# Tuning an antibody against the UPF0102 protein CMQ46_13215

We begin with an antibody Fv that straddles two kinds of surface on its target, the UPF0102 protein CMQ46_13215 from Gammaproteobacteria. The heavy-chain loops lie mainly across strands and their neighbouring loops, while the light-chain loops rest mainly along a helix. Every structure and outcome we discuss is a computed prediction, and none is a laboratory measurement.

Here is the target: MKPADRRQAGHQLESLAASWLDQQGLQLVQQNFYCRVGEIDLIMMDEDTVVFVEVRFRSRTSFVDPISSINRKKQQRIIKTALYYLQRNKISNSARCRIDVLGISSASAGNYQFEWIKNAIQT

And here is the starting design: VH: EVQLVQSGAEVKKPGESLNISCKASGYSLRKSNIAWVRQLPGKGLEWMGIIFLIPNVIRYSPSFQGQVTISADKSISTAYLQWRSLKASDSAVYYCARIHPKNPSLNLWGRGTLVTVSS VL: QSVLTQPPSVSGAPGQRVTISCAGSSSINLEYSDVYWYQQLPGTAPKLLIYGNNKRPSGVPDRFSGSKSGTSASLAITGLQAEDEADYYCQSSDYSTNQLVVFGTGTKVTVL

This is the structural model for those sequences.
Amino acid sequence: MKPADRRQAGHQLESLAASWLDQQGLQLVQQNFYCRVGEIDLIMMDEDTVVFVEVRFRSRTSFVDPISSINRKKQQRIIKTALYYLQRNKISNSARCRIDVLGISSASAGNYQFEWIKNAIQT
Amino acid sequence: EVQLVQSGAEVKKPGESLNISCKASGYSLRKSNIAWVRQLPGKGLEWMGIIFLIPNVIRYSPSFQGQVTISADKSISTAYLQWRSLKASDSAVYYCARIHPKNPSLNLWGRGTLVTVSS
Amino acid sequence: QSVLTQPPSVSGAPGQRVTISCAGSSSINLEYSDVYWYQQLPGTAPKLLIYGNNKRPSGVPDRFSGSKSGTSASLAITGLQAEDEADYYCQSSDYSTNQLVVFGTGTKVTVL
């Protein structure tokens, strides 16, 4: 699979994640935030809480949960990127935020299973 | 009673600036996100953008990026839609609407502000 | 540009059933996006009529119903009444282009 094909497939899964989380009551603010220190897949609102979401695709044959697939260096990059986002957008010091992980695994006949871990990456 | 109160109709000339407002009444704007929607005469609804008050982020529709400015003043529960220089093609009704906190429906609408730009 | 396509108009006699389709595009797959519907009576602001594909807010008559099948959504009005003469808009999101709100092209319902 070419790198461009993997990137397009990743964007399709991120859009699916946004749609599923919206059905769970979150509101999409932004997809694919990038800065020099890292990237955030989705930025959502849970009422007045800013929710940064890392989307992970995993095989059904894996025993590893979505958060275990994210090494410490990646977790730190996500944290730094989230902090940069808050600073760049001049988010009030009264704002609440958290970092969630959404695992997506394929199931039969084009169906997907979702594992949503709230507050999965803590500072 | 919960409502969105929009500023009154405007008659302007091309090149003039304009600021129209949308005030939340009976509820705090701090917990509500506000979308702006344009309706050209005889045409459909067009989403212009949304302001998320917490994280204080503005998302513009691609068609309106750079064309208008969306802002809010949380202390008086008021959202704004602003033009630096109006065009005749900006003649329309402009609605503000509250985004539902758990889905993207627009569950509370202002009555609209008619803007007429004529030379 | 993201669009949801609706027929420009539909008509029916009082008591009849009319349906309004709402079709996605290459960038909006309605299998994966919820659909919302609005009624706009002449000279008034739009009003939320259907949310989450098929749910009615309090106060909306049960003769209004929404459904979604595959890549298409539909609003049905049964027992058509003169007061139903209005413009109707579907709404969804285009998550591939970060457009949170995308309206349909609108459908005028005429009661004959």

We number residues sequentially along each chain, without an antibody numbering scheme. In CDR-H2, heavy-chain F52, V57 and R59 gather around target V29, while heavy-chain I54 and P55 meet target M45 and I91, respectively. CDR-H3 reaches target D22, G25, Q27 and E47. Along the helix, light-chain Y32, D34 and Y95 cover a stretch from target S15 to Q23.

Each round makes a substitution in the best design so far, which we call the reference.

## 1. Heavy-chain I54L

Against the target, the heavy-chain I54L variant is predicted to perform on par with the reference. Isoleucine at this CDR-H2 position rests on target M45, and leucine does the same, so the site seems to accept either shape. Elsewhere, the backbone of light-chain Y95 gains a hydrogen bond to target S15, with no evident benefit. We keep isoleucine.

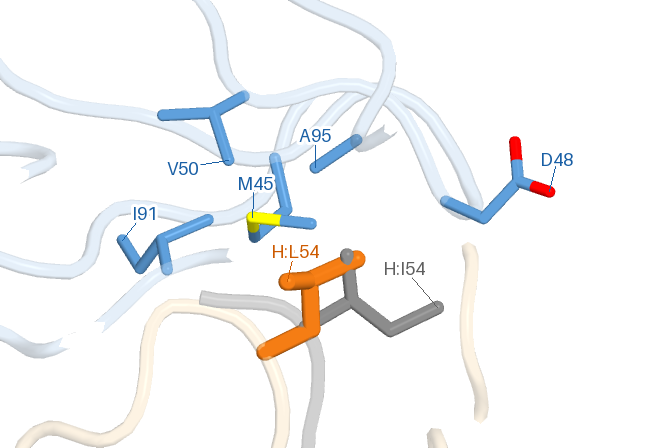
Heavy-chain I54L is shown with the old side chain in gray, the new one in orange, and target M45, D48, V50, I91 and A95 in blue. Each close-up shows one of several predicted models, with close polar atoms joined by dashes; the description keeps to bonds found in a majority of the models.

## 2. Light-chain L100R

Here is the call for light-chain L100R: predicted binding is flat. This CDR-L3 leucine lies against target L28, whereas arginine forms a salt bridge with target D22. Heavy-chain R59 also picks up contact with target Q30. We appear to have traded a hydrophobic contact for a charged one of similar worth, and leucine stays.

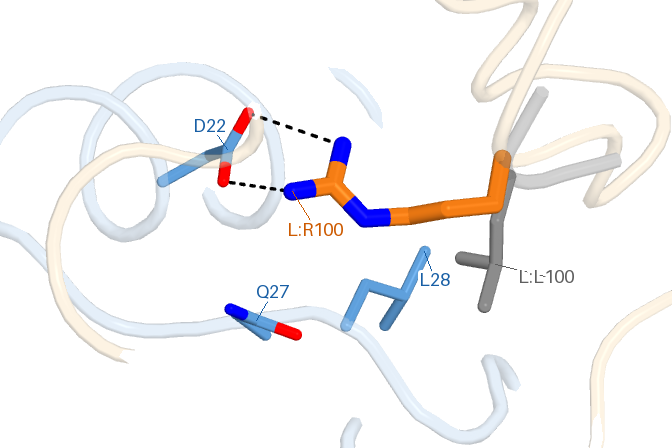
Light-chain L100R is shown beside target D22, Q27 and L28.

## 3. Light-chain S33L

When light-chain S33L is introduced into the reference, modelled binding improves. The small CDR-L1 serine only grazes target S19, but leucine is long enough to settle against it. Covering more of the helix probably outweighs the hydrogen bond lost between the light-chain Y32 backbone and that same target serine. We carry S33L forward.

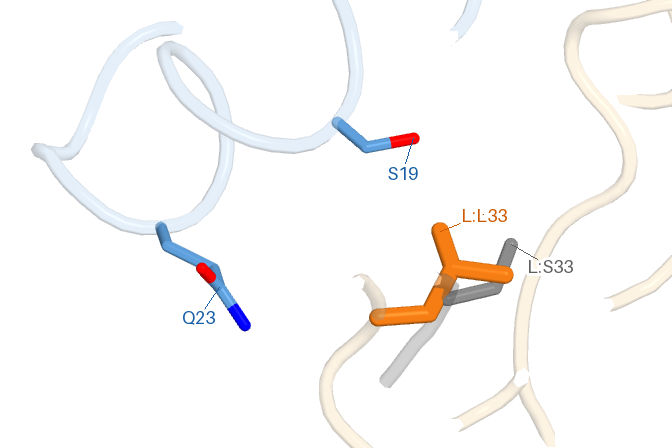
Light-chain S33L appears with target S19 and Q23.

## 4. Heavy-chain F52K

Heavy-chain F52K leaves the binder's predicted hold on the target far looser. In the reference, this CDR-H2 phenylalanine lies over target Q27 and V29 on a strand. With lysine, the binder cannot be placed reliably, so we have no new contacts to read. A flexible, charged side chain is plausibly a poor replacement for a flat, nonpolar ring. We keep phenylalanine.

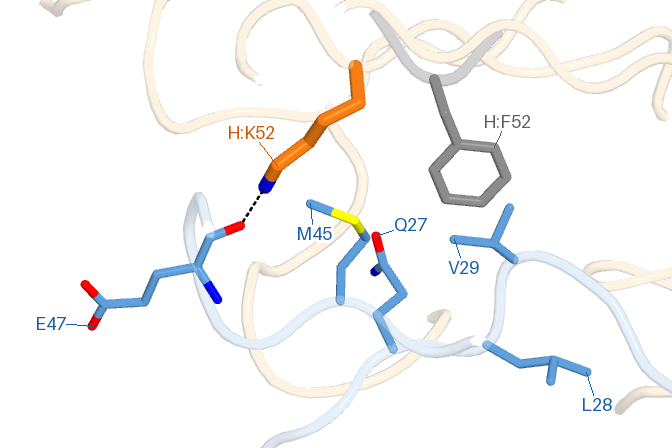
Heavy-chain F52K is drawn with target Q27, L28, V29, M45 and E47.

## 5. Heavy-chain F52D

The heavy-chain F52D variant performs far worse than the reference in the prediction. Again, no dependable binding arrangement emerges. Aspartate removes the ring that covers target Q27 and V29, and its charge would be costly to shield from water. Since both charges fare badly, the likelier issue is the loss of nonpolar fit. The reference stands.

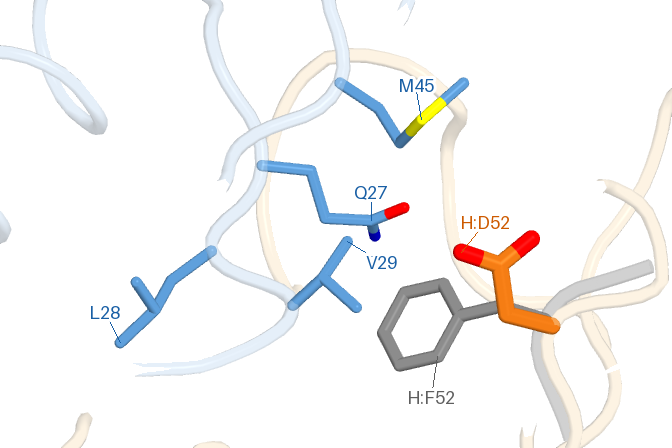
Heavy-chain F52D is laid onto the earlier design's pose, beside target Q27, L28, V29 and M45.

## 6. Heavy-chain F52Y

For heavy-chain F52Y, the call is that computed binding is sharply down. Tyrosine keeps the ring and adds only a hydroxyl, yet the binder's placement becomes uncertain. Perhaps the space over target Q27 and V29 offers that hydroxyl neither room nor a partner, although we have no trustworthy contacts to check this against. Being aromatic is apparently not enough, and phenylalanine stays.

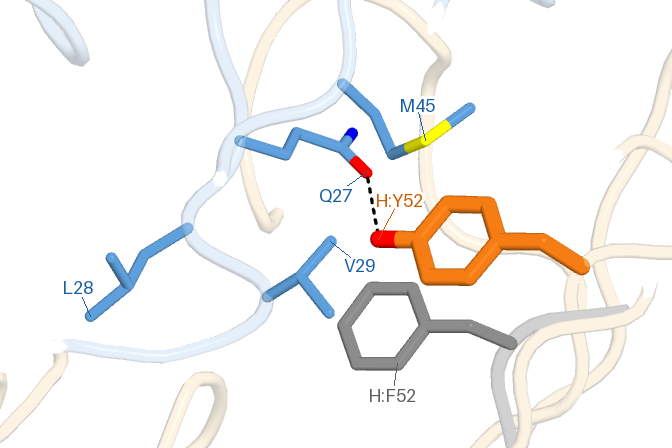
Heavy-chain F52Y is shown near target Q27, L28, V29 and M45.

## 7. Light-chain S96A

With light-chain S96A in the reference, expected binding is essentially unchanged. This CDR-L3 serine hydrogen-bonds through its backbone to target H11 and S15, while alanine only brushes S15. Losing those bonds costs little, which suggests that this end of the helix contributes only modestly. We leave the serine in place.

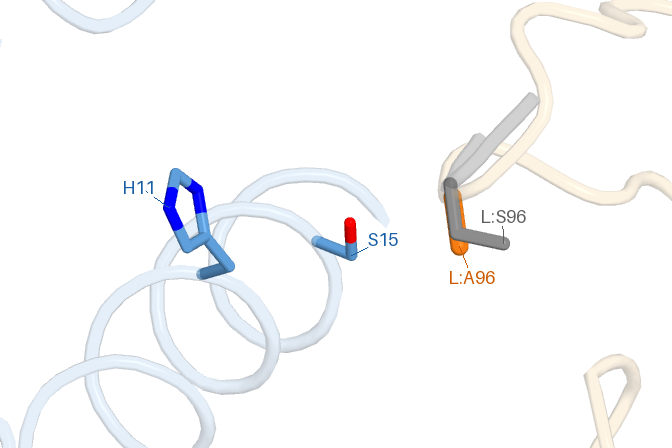
Light-chain S96A appears beside target H11 and S15.

## 8. Light-chain Y95G

Light-chain Y95G leaves the modelled grip on the target much looser. This CDR-L3 tyrosine spreads over target S15, A18, S19 and D22 on the helix, reaches target L28 on the strand, and hydrogen-bonds to D22. Glycine has no side chain to do that work, and the variant finds no reliable pose. Lost packing is the likely cause, perhaps compounded by a more flexible loop. We keep tyrosine.

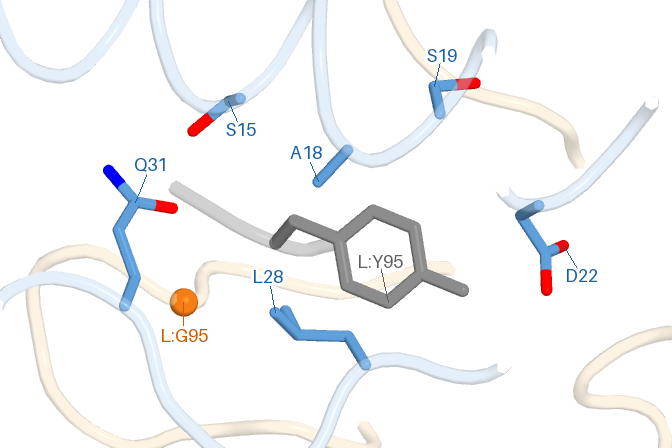
Light-chain Y95G is drawn with target S15, A18, S19, D22, L28 and Q31.

## 9. Heavy-chain P55V

Against the target, the heavy-chain P55V variant is predicted to perform far better than the reference. In the current reference, this CDR-H2 proline touches target V29, M45, Y85 and I91. Valine keeps V29 and I91 and exchanges the others for target V50.

Its neighbours gain too: heavy-chain I54 now meets target D48, and heavy-chain N56 hydrogen-bonds to the backbone of target K90. A branched, nonpolar side chain suits this hydrophobic patch, and removing proline's backbone constraint may let the whole loop seat better. P55V joins S33L in the reference.

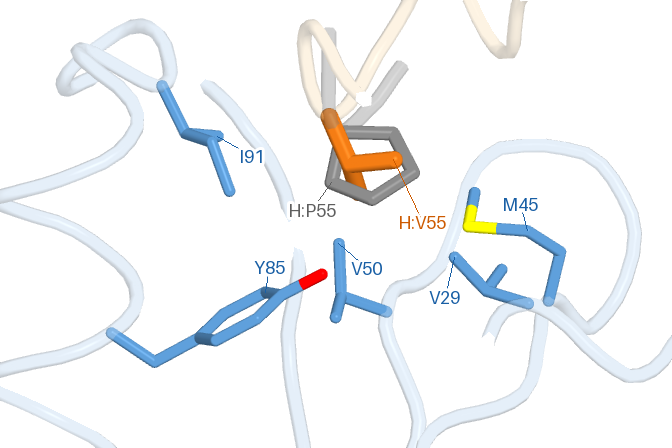
Heavy-chain P55V is shown among target V29, M45, V50, Y85 and I91.

## 10. Light-chain S96A

Here is the call for light-chain S96A, now made in the updated reference: predicted binding is flat. This time serine only skims target S15, and alanine makes a backbone hydrogen bond to target H11. That bond can evidently come or go with either residue and scarcely affect the outcome. Serine stays.

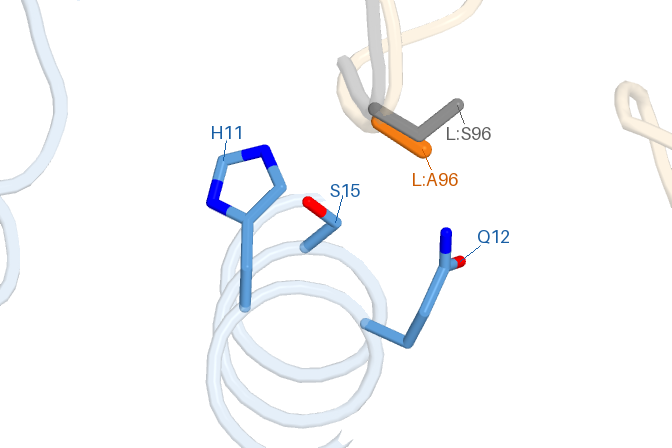
Light-chain S96A appears with target H11, Q12 and S15.

## 11. Heavy-chain R59D

When heavy-chain R59D is introduced, computed binding is greatly weakened. This CDR-H2 arginine lies along target V29 and Q30 and hydrogen-bonds to the V29 backbone. Aspartate is much shorter and cannot donate a hydrogen bond to a backbone carbonyl. The variant's pose is too uncertain to inspect, but we can infer that reach and donor chemistry probably matter along this strand. We keep arginine.

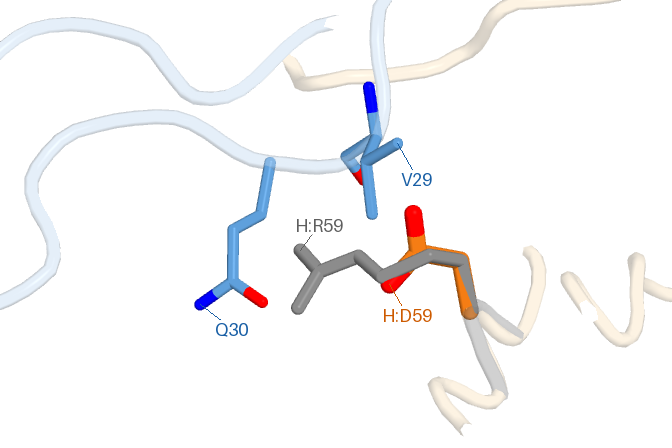
Heavy-chain R59D is laid onto the earlier design's pose, next to target V29 and Q30.

## 12. Light-chain D34F

Light-chain D34F leaves the predicted hold about as it was. The CDR-L1 aspartate hydrogen-bonds to target Q23, and phenylalanine leans against that glutamine instead. Meanwhile, the light-chain Y32 backbone gains a hydrogen bond to target Q23, and heavy-chain P104 meets target Q27. These gains may simply offset the lost bond, so the reference keeps aspartate.

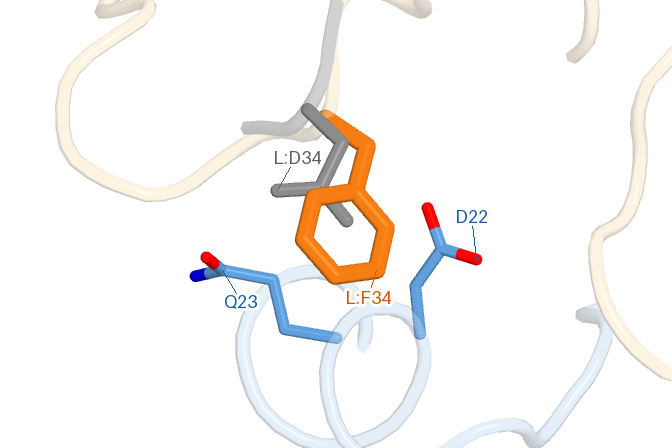
Light-chain D34F is shown beside target D22 and Q23.

## 13. Heavy-chain F52W

The heavy-chain F52W variant is predicted to perform worse than the reference. Tryptophan keeps phenylalanine's contacts with target Q27 and V29 and extends to target M45, so the contacts alone do not explain the decline. The larger ring may fit less comfortably even while touching more of the target. We keep phenylalanine.

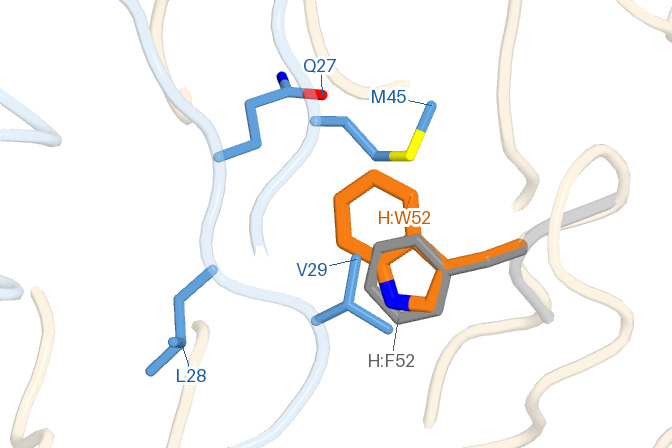
Heavy-chain F52W is drawn with target Q27, L28, V29 and M45.

## 14. Heavy-chain P104R

For heavy-chain P104R, the call is that modelled binding is up. This CDR-H3 proline simply rests on target D22. Arginine forms a salt bridge with that aspartate, hydrogen-bonds to the backbones of target D22 and G25, and lies along target G25 and Q27. Where a helix gives way to a loop, exposed carbonyls often welcome a positively charged donor, which may explain the gain.

Elsewhere, heavy-chain K102 loses its salt bridge with target E47, and target Q23 exchanges its hydrogen bond with light-chain D34 for one with the light-chain E31 backbone. We carry P104R forward.

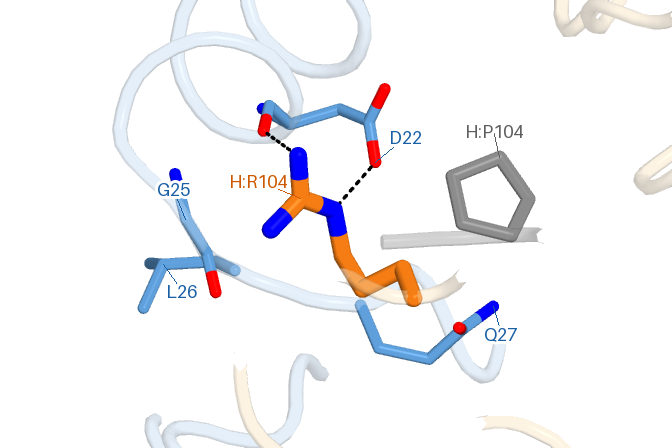
Heavy-chain P104R appears with target D22, G25, L26 and Q27.

## 15. Heavy-chain F52S

When heavy-chain F52S enters the reference, predicted binding is severely weakened. Where phenylalanine covers target Q27 and V29, serine makes no lasting contact. Heavy-chain N56 also loses its hydrogen bond to the target K90 backbone, and heavy-chain R59 loses contact with target Q30, suggesting that the ring helps seat the surrounding loop. Light-chain L33 and D34 gain contacts with target Q23, as does light-chain Y95 with target S15, but these do not compensate. Phenylalanine stays.

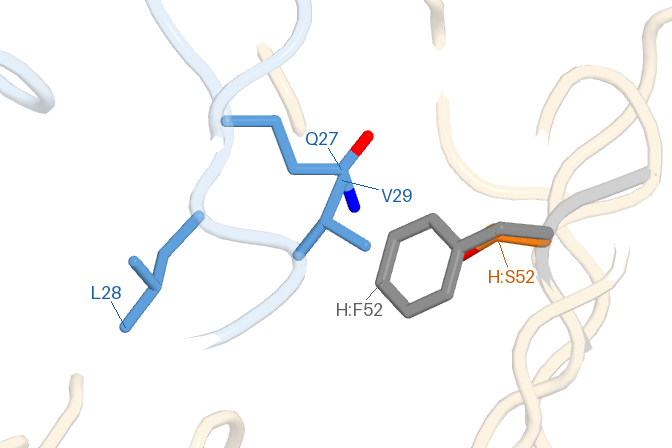
Heavy-chain F52S is shown beside target Q27, L28 and V29.

## The final design and what the target wants

The best design combines light-chain S33L with heavy-chain P55V and P104R. It is predicted to bind far better than the starting design, and its interface is modelled with confidence.

Here is its sequence: VH: EVQLVQSGAEVKKPGESLNISCKASGYSLRKSNIAWVRQLPGKGLEWMGIIFLIVNVIRYSPSFQGQVTISADKSISTAYLQWRSLKASDSAVYYCARIHPKNRSLNLWGRGTLVTVSS VL: QSVLTQPPSVSGAPGQRVTISCAGSSSINLEYLDVYWYQQLPGTAPKLLIYGNNKRPSGVPDRFSGSKSGTSASLAITGLQAEDEADYYCQSSDYSTNQLVVFGTGTKVTVL

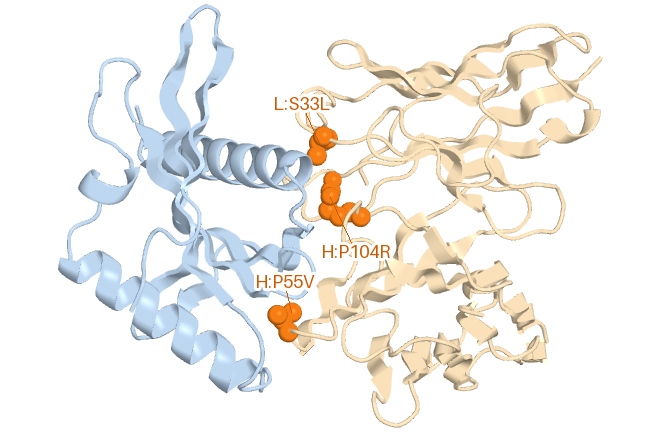
The whole final complex is shown with the target in pale blue, the binder in pale orange, and the side chains that differ from the start as orange spheres.

So what does this target want? On the strands, the predictions favor a closely fitted CDR-H2: phenylalanine at heavy-chain 52 over target Q27 and V29, valine at heavy-chain 55 against target V29, V50 and I91, and a long hydrogen-bond donor, arginine, at heavy-chain 59. Along the helix, they favor a broad tyrosine at light-chain 95, a nonpolar leucine at light-chain 33 to reach target S19, and arginine at heavy-chain 104 to engage target D22 and the nearby backbone.

Heavy-chain 54 and light-chain 34, 96 and 100 tolerate the alternatives tried, without benefiting from them. The predictions argue against stripping the side chain from light-chain Y95, putting a short acid in place of heavy-chain R59, or making heavy-chain F52 charged, small and polar, or bulkier. At that last position, even the other aromatic residues tried fall short of phenylalanine.